The target is 2-aminomuconate deaminase.

Target sequence: MAINTDKAAKPVGKYVHAKEAGDLVFLSGVGPRHPETDEIPAGIEDQTHAVFSNVKAILEAANLSMSNVVDIMVFLTNMKDDFSRFNQIYAEYLDGFEVTRTTIEVGSLPTPISVEFKVVAQK

Starting nanobody sequence: EVQLVESGGGVVQPGGSLRLSCAASGFTSTPPYMYWYRQAAGIERELIASITDDGKALYVDSVKGRFTISRDNSENTMYLQMNSLRAEDTGLYYCTALLFSRVRGGLWPSPRYWGQGTLVTVSS

A model of the two together, with the target as the first chain:
């Protein structure tokens, strides 16, 4: 089942916010754009909070929460400068949950953002 | 009008202790996240500790076990107890708060509020 919501940042291409495949729910890449204005926060800290806000909105539309997340792939555009601050905020959101993670640096992302997540959840 | 005012900085010897305070006013709700940052001369601000409105605290490795963050939501005040201070702890210490506003039924981070900073100098 395809899942879309107007409570998260609008897709910038041909994709849905999430799709169910059996017991798994796959989110499209989630960036820090504001769901109404498309604004991107200036720094990695606020962008990380914004990504989680968008992730939570998409999970809620699937009747899920952060407790259903099983895996997060993190894309950073500036690992050296941003990882420590990103990682502390990430830990706040994932405290009390057991989630696998991959973090990599990428050359660019489709919008001028510092961070994006690829998230898999389970019903 | 939202304000954050840091206090409690000063000059201390290595191994000494200081307690910083961050008095918050003008908030219409309790900030769900509050943070301490520090800035040494010529270096970017670094996050050192965070605390949620229900008291969950996290620390960077360089201060873990030496610093304790706490907050009193009834007085809208956050504290940083700094023990076993070292020369590398010298810097300007900032508090900041993050609130969320509701956008289409979801929560979205509001612009960050910062204080002016309080200076900590650790020297013999």
């Amino acid at each position: 089942m395809a899942i879309n919501t107007d409570k998260a940042a609008k897709p910038v291409g041909k994709y849905v916010h999430a799709k169910e495949a059996g017991d798994l729910v796959f989110l499209s890449g989630v960036g820090p754009r504001h769901p109404e204005t498309d604004e991107i926060p200036a720094g990695i800290e606020d962008q990380t909070h914004a990504v989680f806000s968008n992730v939570k909105a998409i999970l809620e539309a699937a009747n899920l929460s952060m407790s259903n997340v099983v895996d997060i792939m993190v894309f950073l555009t500036n690992m050296k400068d941003d990882f420590s601050r990103f990682n502390q905020i990430y830990a706040e959101y994932l405290d009390g949950f057991e989630v696998t993670r991959t973090t990599i640096e990428v050359g660019s992302l489709p919008t001028p953002i510092s961070v994006e997540f690829k998230v898999v959840a389970q019903k | 009008e939202v304000q954050l005012v840091e206090s409690g900085g000063g000059v201390v010897q290595p191994g000494g202790s200081l307690r910083l305070s961050c008095a918050a006013s003008g908030f219409t709700s309790t900030p769900p996240y509050m943070y301490w940052y520090r800035q040494a001369a010529g270096i970017e601000r670094e996050l050192i500790a965070s605390i949620t409105d229900d008291g969950k605290a996290l620390y960077v490795d360089s201060v873990k076990g030496r610093f304790t963050i706490s907050r009193d939501n009834s007085e809208n005040t956050m504290y940083l107890q700094m023990n076993s201070l070292r020369a590398e702890d010298t810097g300007l210490y900032y508090c900041t708060a993050l609130l969320f506003s509701r956008v289409r039924g979801g929560l979205w981070p509001s612009p960050r509020y910062w204080g002016q900073g309080t200076l900590v100098t650790v020297s013999s």

Every structure and binding effect here is computed, not measured.

## Mutant 1

In the starting design, our first incumbent, CDR3's Leu98 rests against target His49, and its Val103 against target His34 and Glu36. Would L98V+V103S be expected to bind less well?

Prediction: Yes, less well. No reliable bound structure emerges, so new contacts are unknown. Both side chains shrink, which may cost nonpolar contact.

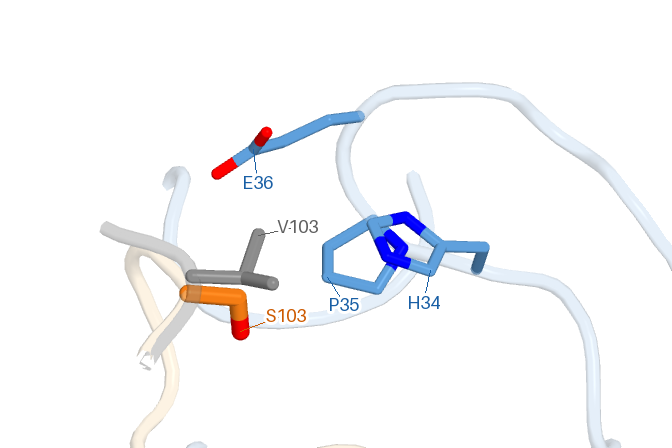
V103S near target His34, Pro35 and Glu36, with the old side chain gray, the new orange and target residues blue. The close-ups each come from a single predicted structure, whose polar contacts are dashed; only those that persist from model to model count as bonds in the text.

## Mutant 2

Binder Leu58, in CDR2, touches target Ala91 and Glu92; Arg104, in CDR3, salt-bridges target Glu36 and hydrogen-bonds Asp6's backbone. Is L58Y+R104E a stronger predicted binder than the incumbent?

Prediction: No, weaker. Its placement is uncertain, but glutamate may be repelled by the target's Asp6 and Glu36.

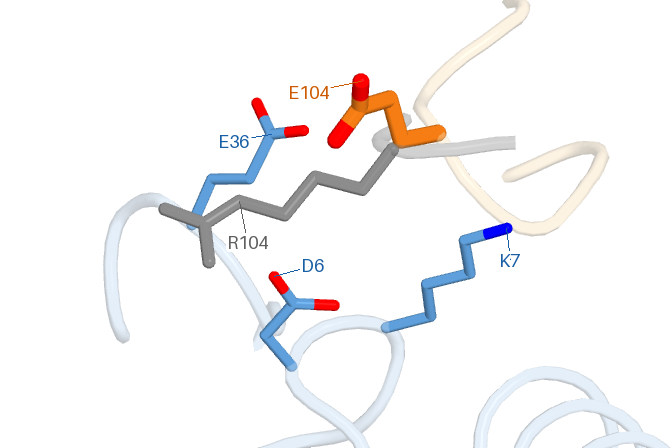
R104E beside target Asp6, Lys7 and Glu36.

## Mutant 3

Binder Ser50, in CDR2, hydrogen-bonds target Glu92, while CDR3's Arg112 pairs with target Asp46. Quick check on S50N+R112K: gain, loss, or wash?

Prediction: Loss. No dependable pose shows why. Both edits keep polarity or charge but alter reach, perhaps misaligning these bonds.

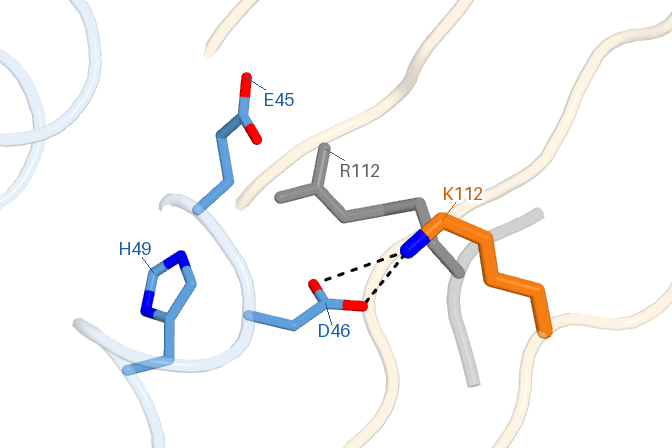
R112K beside target Glu45, Asp46 and His49.

## Mutant 4

Binder Leu58 touches target Ala91 and Glu92, and binder Leu98 meets His49. CDR3's Trp108 lies between the target's Arg33–Pro35 loop and helical Ala50, Ser53 and Asn54. Is L58I+L98V+W108Y modelled as a poorer binder?

Prediction: No, a better one, and it becomes the incumbent. Tyr108 hydrogen-bonds the backbone of target Pro32 and His34, Ile58 adds packing against target Gln88, and Val98 still reaches target His49. Binder Arg104 loses its bond to target Asp6. Tyrosine's hydroxyl plausibly anchors the ring to the loop, though the three edits cannot be credited separately.

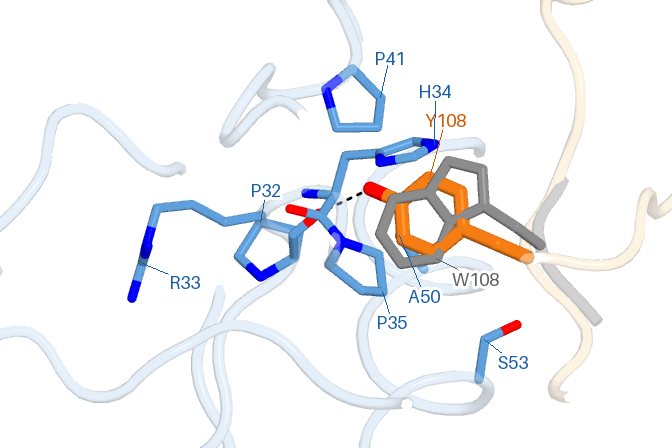
W108Y amid target Pro32–Pro35, Ala50 and Ser53.

## Mutant 5

In CDR1, Tyr33 contacts target His49, Glu92 and Tyr93, and Tyr35 hydrogen-bonds the first two. CDR3's Leu107 bonds through its backbone to target Ser53. Would Y33R+Y35F+L107V be expected to bind less well?

Prediction: Yes, far less well, with no trustworthy pose. Phenylalanine lacks the bonding hydroxyl and arginine replaces an aromatic face; either could hurt.

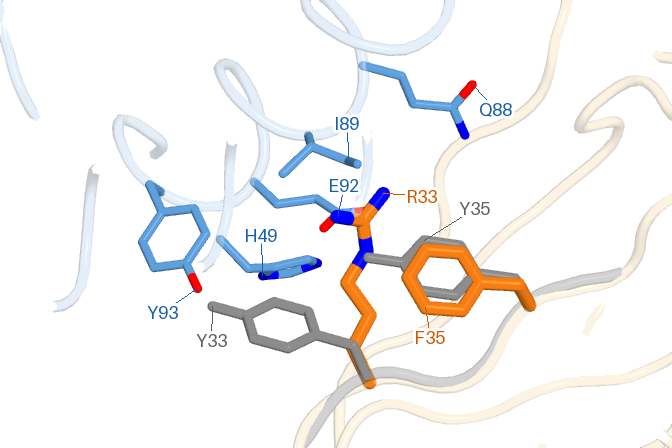
Y33R+Y35F overlaid on the earlier pose, near target His49, Glu92 and Tyr93.

## Mutant 6

Binder Ile58 touches target Gln88, Ala91 and Glu92, while CDR3's Pro111 has no lasting target contact. Is I58L+P111K a stronger predicted binder?

Prediction: Yes, far stronger, and it takes over as incumbent. The restored Leu58 keeps the backbone bond to target Gln88, and Lys111 finds no steady partner. Binder Phe100 replaces Val98 against target His49, and binder Arg104 regains its Asp6 bond. The edited residues' contacts do not explain the gain; replacing proline may let CDR3 settle differently, or lysine may suit this acidic surface.

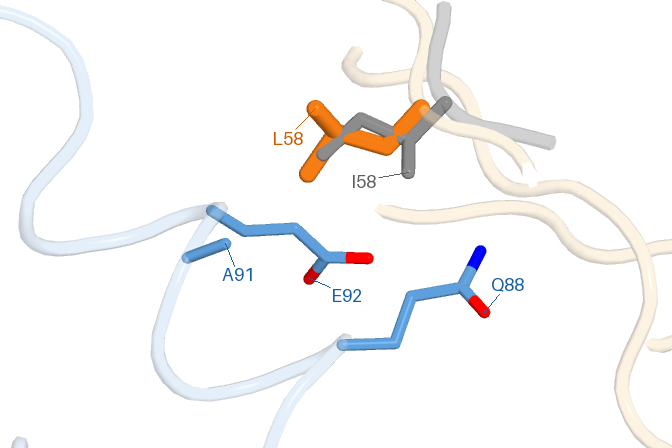
I58L beside target Gln88, Ala91 and Glu92.

## Mutant 7

Binder Tyr35 hydrogen-bonds target His49 and Glu92, as binder Tyr108 does the target backbone at Pro32 and His34. Y35F+Y108L: gain, loss, or wash?

Prediction: A large loss. The complex is unresolved, but both hydroxyls are gone, suggesting that hydrophobic bulk alone is insufficient at one or both sites.

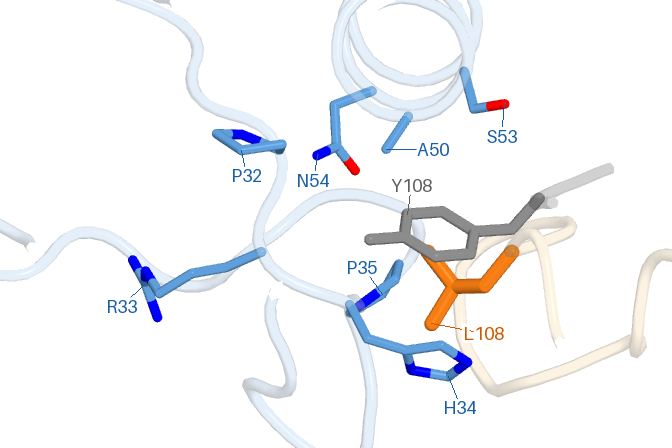
Y108L overlaid on the earlier pose, near target Pro32–Pro35 and Ala50.

## Mutant 8

Binder Tyr35 bonds to target His49 and Glu92, Val98 grazes target Asp46, and Tyr108 grips the target loop. Is Y35T+V98H+Y108E modelled as a poorer binder?

Prediction: Yes, much poorer, with no settled placement. Two rings disappear, and glutamate is probably a bad partner for backbone carbonyls in an already acidic loop.

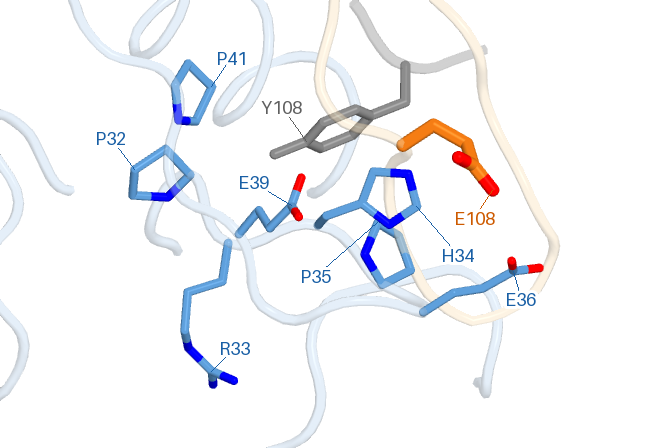
Y108E overlaid on the earlier pose, near target Pro32–Glu36 and Glu39.

## Mutant 9

CDR2's Lys56 and Tyr59 only brush target Asp95 and Gln88, respectively, while binder Tyr108 bonds to the target loop. Would K56V+Y59G+Y108H be expected to bind less well?

Prediction: Yes, far less well. New contacts are uncertain. Histidine may fall short of the loop's backbone, and glycine may loosen CDR2.

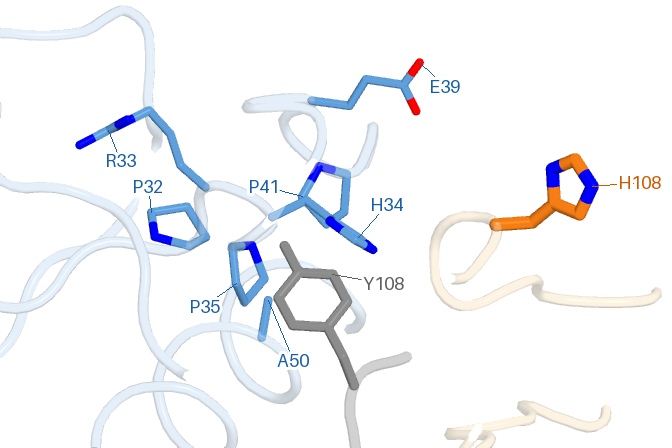
Y108H overlaid on the earlier pose, near target Pro32–Pro35 and Ala50.

## Mutant 10

Binder Lys56 skims target Asp95, and binder Leu58 lies against target Ala91 and Glu92. Is K56R+L58Y a stronger predicted binder than the incumbent?

Prediction: No, weaker. Yet Arg56 hydrogen-bonds the backbone of target Glu92, and Tyr58 keeps leucine's contacts while bonding to target Asp95. The contacts leave the loss unexplained; perhaps the new bonds do not repay the cost of shedding water and immobilizing larger side chains.

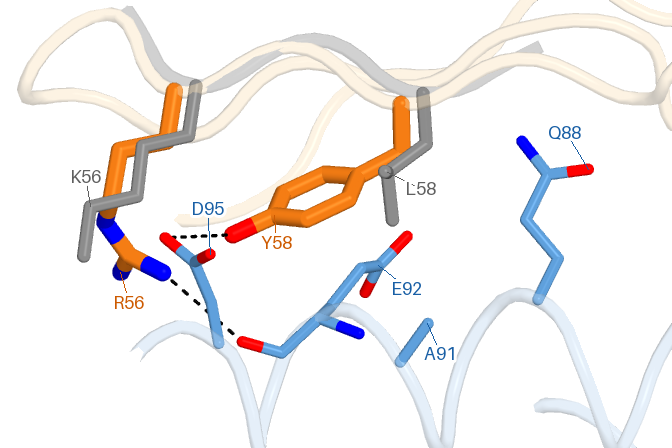
K56R+L58Y beside target Gln88, Ala91, Glu92 and Asp95.

## Mutant 11

Binder Ser50 hydrogen-bonds target Gln88 and Glu92. In CDR3, Tyr108 holds the target loop and Pro109 meets target His49 and Ala50. S50Y+Y108H+P109M: gain, loss, or wash?

Prediction: A large loss, without a credible pose. Tyrosine may crowd serine's site, while the CDR3 edits may sacrifice reach and rigidity.

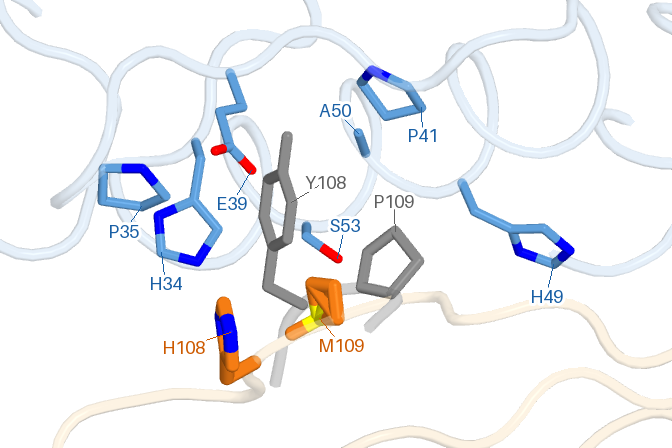
Y108H+P109M overlaid on the earlier pose, near target His34, Pro35, His49 and Ala50.

## Mutant 12

Binder Ser50 bonds to target Gln88 and Glu92, and binder Tyr108 to target Pro32 and His34. Is S50H+Y108N modelled as a poorer binder?

Prediction: Yes, far poorer. It cannot be placed reliably. Both replacements can form hydrogen bonds, so size and geometry probably matter beyond polarity.

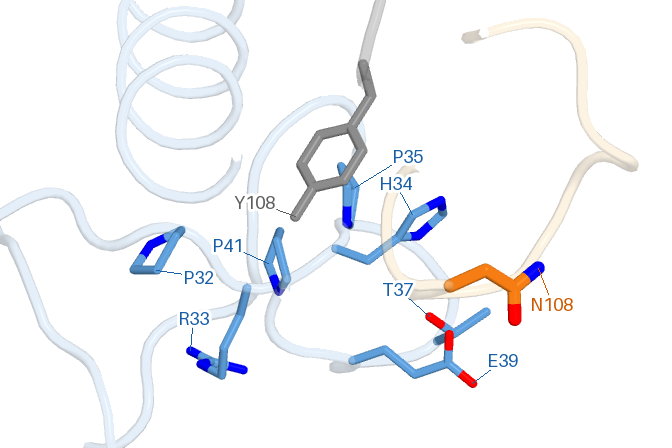
Y108N overlaid on the earlier pose, near target Pro32–Pro35.

## Mutant 13

Binder Lys56 hardly reaches target Asp95, whereas binder Tyr108 nestles between the target's loop and helix. Would K56M+Y108K be expected to bind less well?

Prediction: Yes, much less well, with no clear binding mode. Given Lys56's marginal contact, trading tyrosine's ring for a flexible, charged chain is the likelier cause.

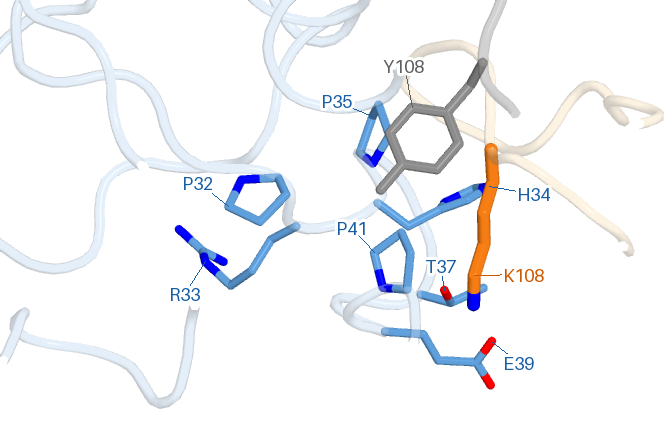
Y108K overlaid on the earlier pose, near target Pro32–Pro35 and Glu39.

## Mutant 14

In CDR1, Ser29 has no steady target partner and Tyr33 touches target His49, Glu92 and Tyr93. Binder Tyr108 bonds to the target loop. Is S29F+Y33F+Y108W a stronger predicted binder?

Prediction: No, weaker. Phe29 makes no lasting contact and Phe33 preserves the packing. Trp108 fills the same site and reaches target Asn54 but lacks the backbone bonds, while binder Val103 loses target Pro35. This supports a role for Tyr108's hydroxyl without isolating it.

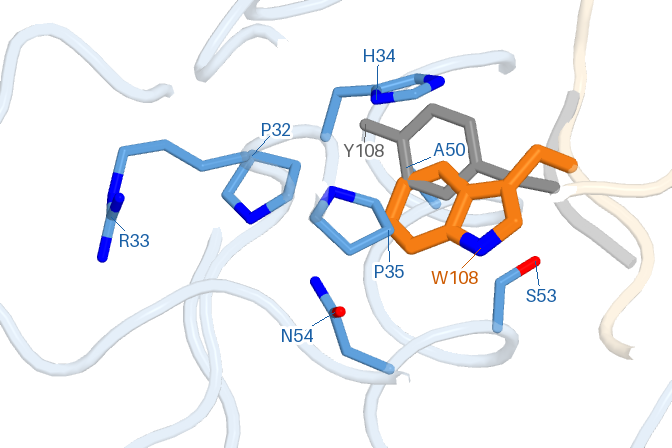
Y108W amid target Pro32–Pro35, Ala50, Ser53 and Asn54.

## Mutant 15

Binder Ser50 bonds to target Gln88 and Glu92, Arg104 engages target Asp6, Lys7 and Glu36, and Pro109 touches target His49 and Ala50. S50T+R104K+P109I: gain, loss, or wash?

Prediction: A large loss, with no firm pose despite retaining Tyr108. Lysine may not bridge arginine's partners, and the branched replacements may fit badly.

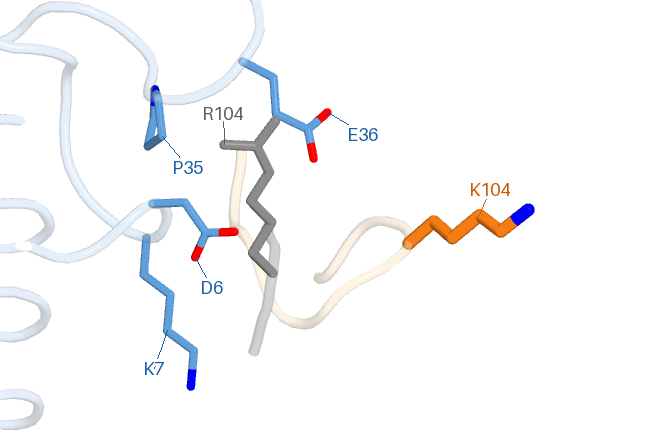
R104K overlaid on the earlier pose, near target Asp6, Lys7 and Glu36.

## Mutant 16

Binder Tyr35 and Pro109 both contact target His49, while binder Tyr108 fastens onto the target loop. Is Y35L+Y108L+P109I modelled as a poorer binder?

Prediction: Yes, far poorer. Its contacts cannot be assigned, but aliphatic side chains cannot reproduce the tyrosines' hydrogen bonds, which likely contributes.

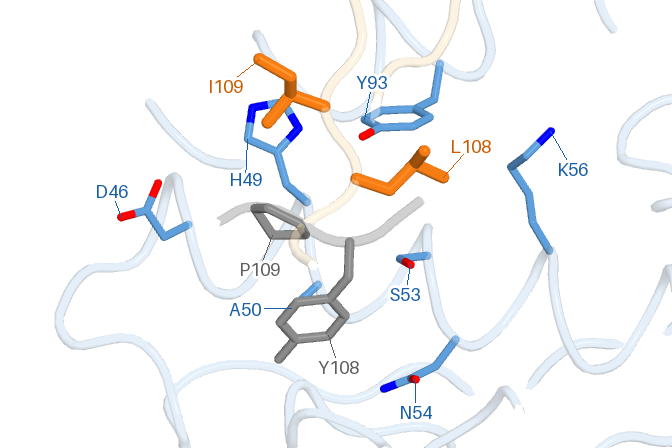
Y108L+P109I near target His49, Ala50, Ser53 and Asn54.

## Mutant 17

Binder Tyr59 grazes target Gln88, Arg104 pairs with target Glu36, and Tyr108 bonds to the target loop. Would Y59N+R104K+Y108I be expected to bind less well?

Prediction: Yes, far less well, and no convincing complex emerges. Changing two of CDR3's anchors together may release its hold on that loop.

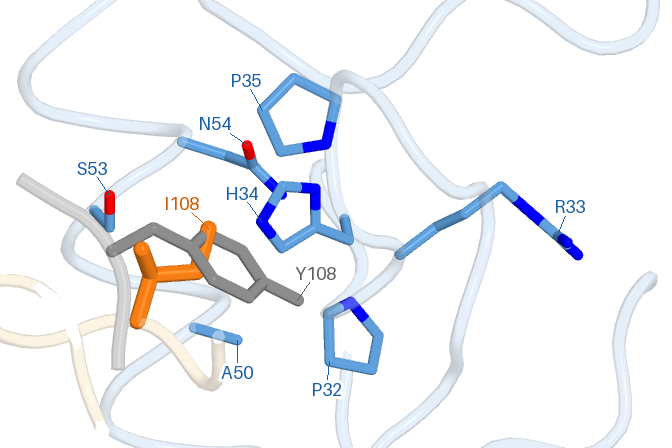
Y108I overlaid on the earlier pose, near target Pro32–Pro35 and Ala50.

## What does this target want from a binder?

The best design is mutant 6, which carries L98V+W108Y+P111K and is predicted to bind far better than the start.

Final sequence: EVQLVESGGGVVQPGGSLRLSCAASGFTSTPPYMYWYRQAAGIERELIASITDDGKALYVDSVKGRFTISRDNSENTMYLQMNSLRAEDTGLYYCTAVLFSRVRGGLYPSKRYWGQGTLVTVSS

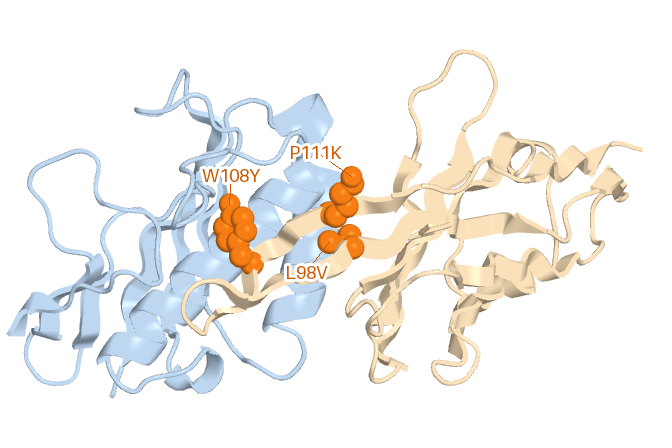
The final complex, with the target pale blue, the binder pale orange and side chains changed from the start as orange spheres.

The predictions favor tyrosine at binder position 108, its ring between the target's loop and helix and its hydroxyl bonded to the backbone of Pro32 and His34. Every mutant replacing it fares worse, though always alongside other edits. Nearby, they favor a compact Pro109 against target His49 and Ala50, nonpolar Phe100 and Val103 against target His49 and the loop, and arginines at 104 and 112 for target Glu36 and Asp46.

Around target His49, Gln88 and Glu92, the favored binder offers a ring at 33, a hydrogen-bonding tyrosine at 35, a small serine at 50 and leucine at 58. Framework Tyr37 and Leu47, never edited, add contacts with target Glu45 and with Arg85 and Gln88. Binder Val98 and Lys111 belong to the best combination despite little direct contact, so any benefit from them is probably indirect.

The predictions discourage combinations that strip the bonding hydroxyls, enlarge position 50, replace Pro109, swap the arginines for lysine or put negative charge beside the acidic loop. Extra contacts near target Asp95 do not guarantee better predicted binding.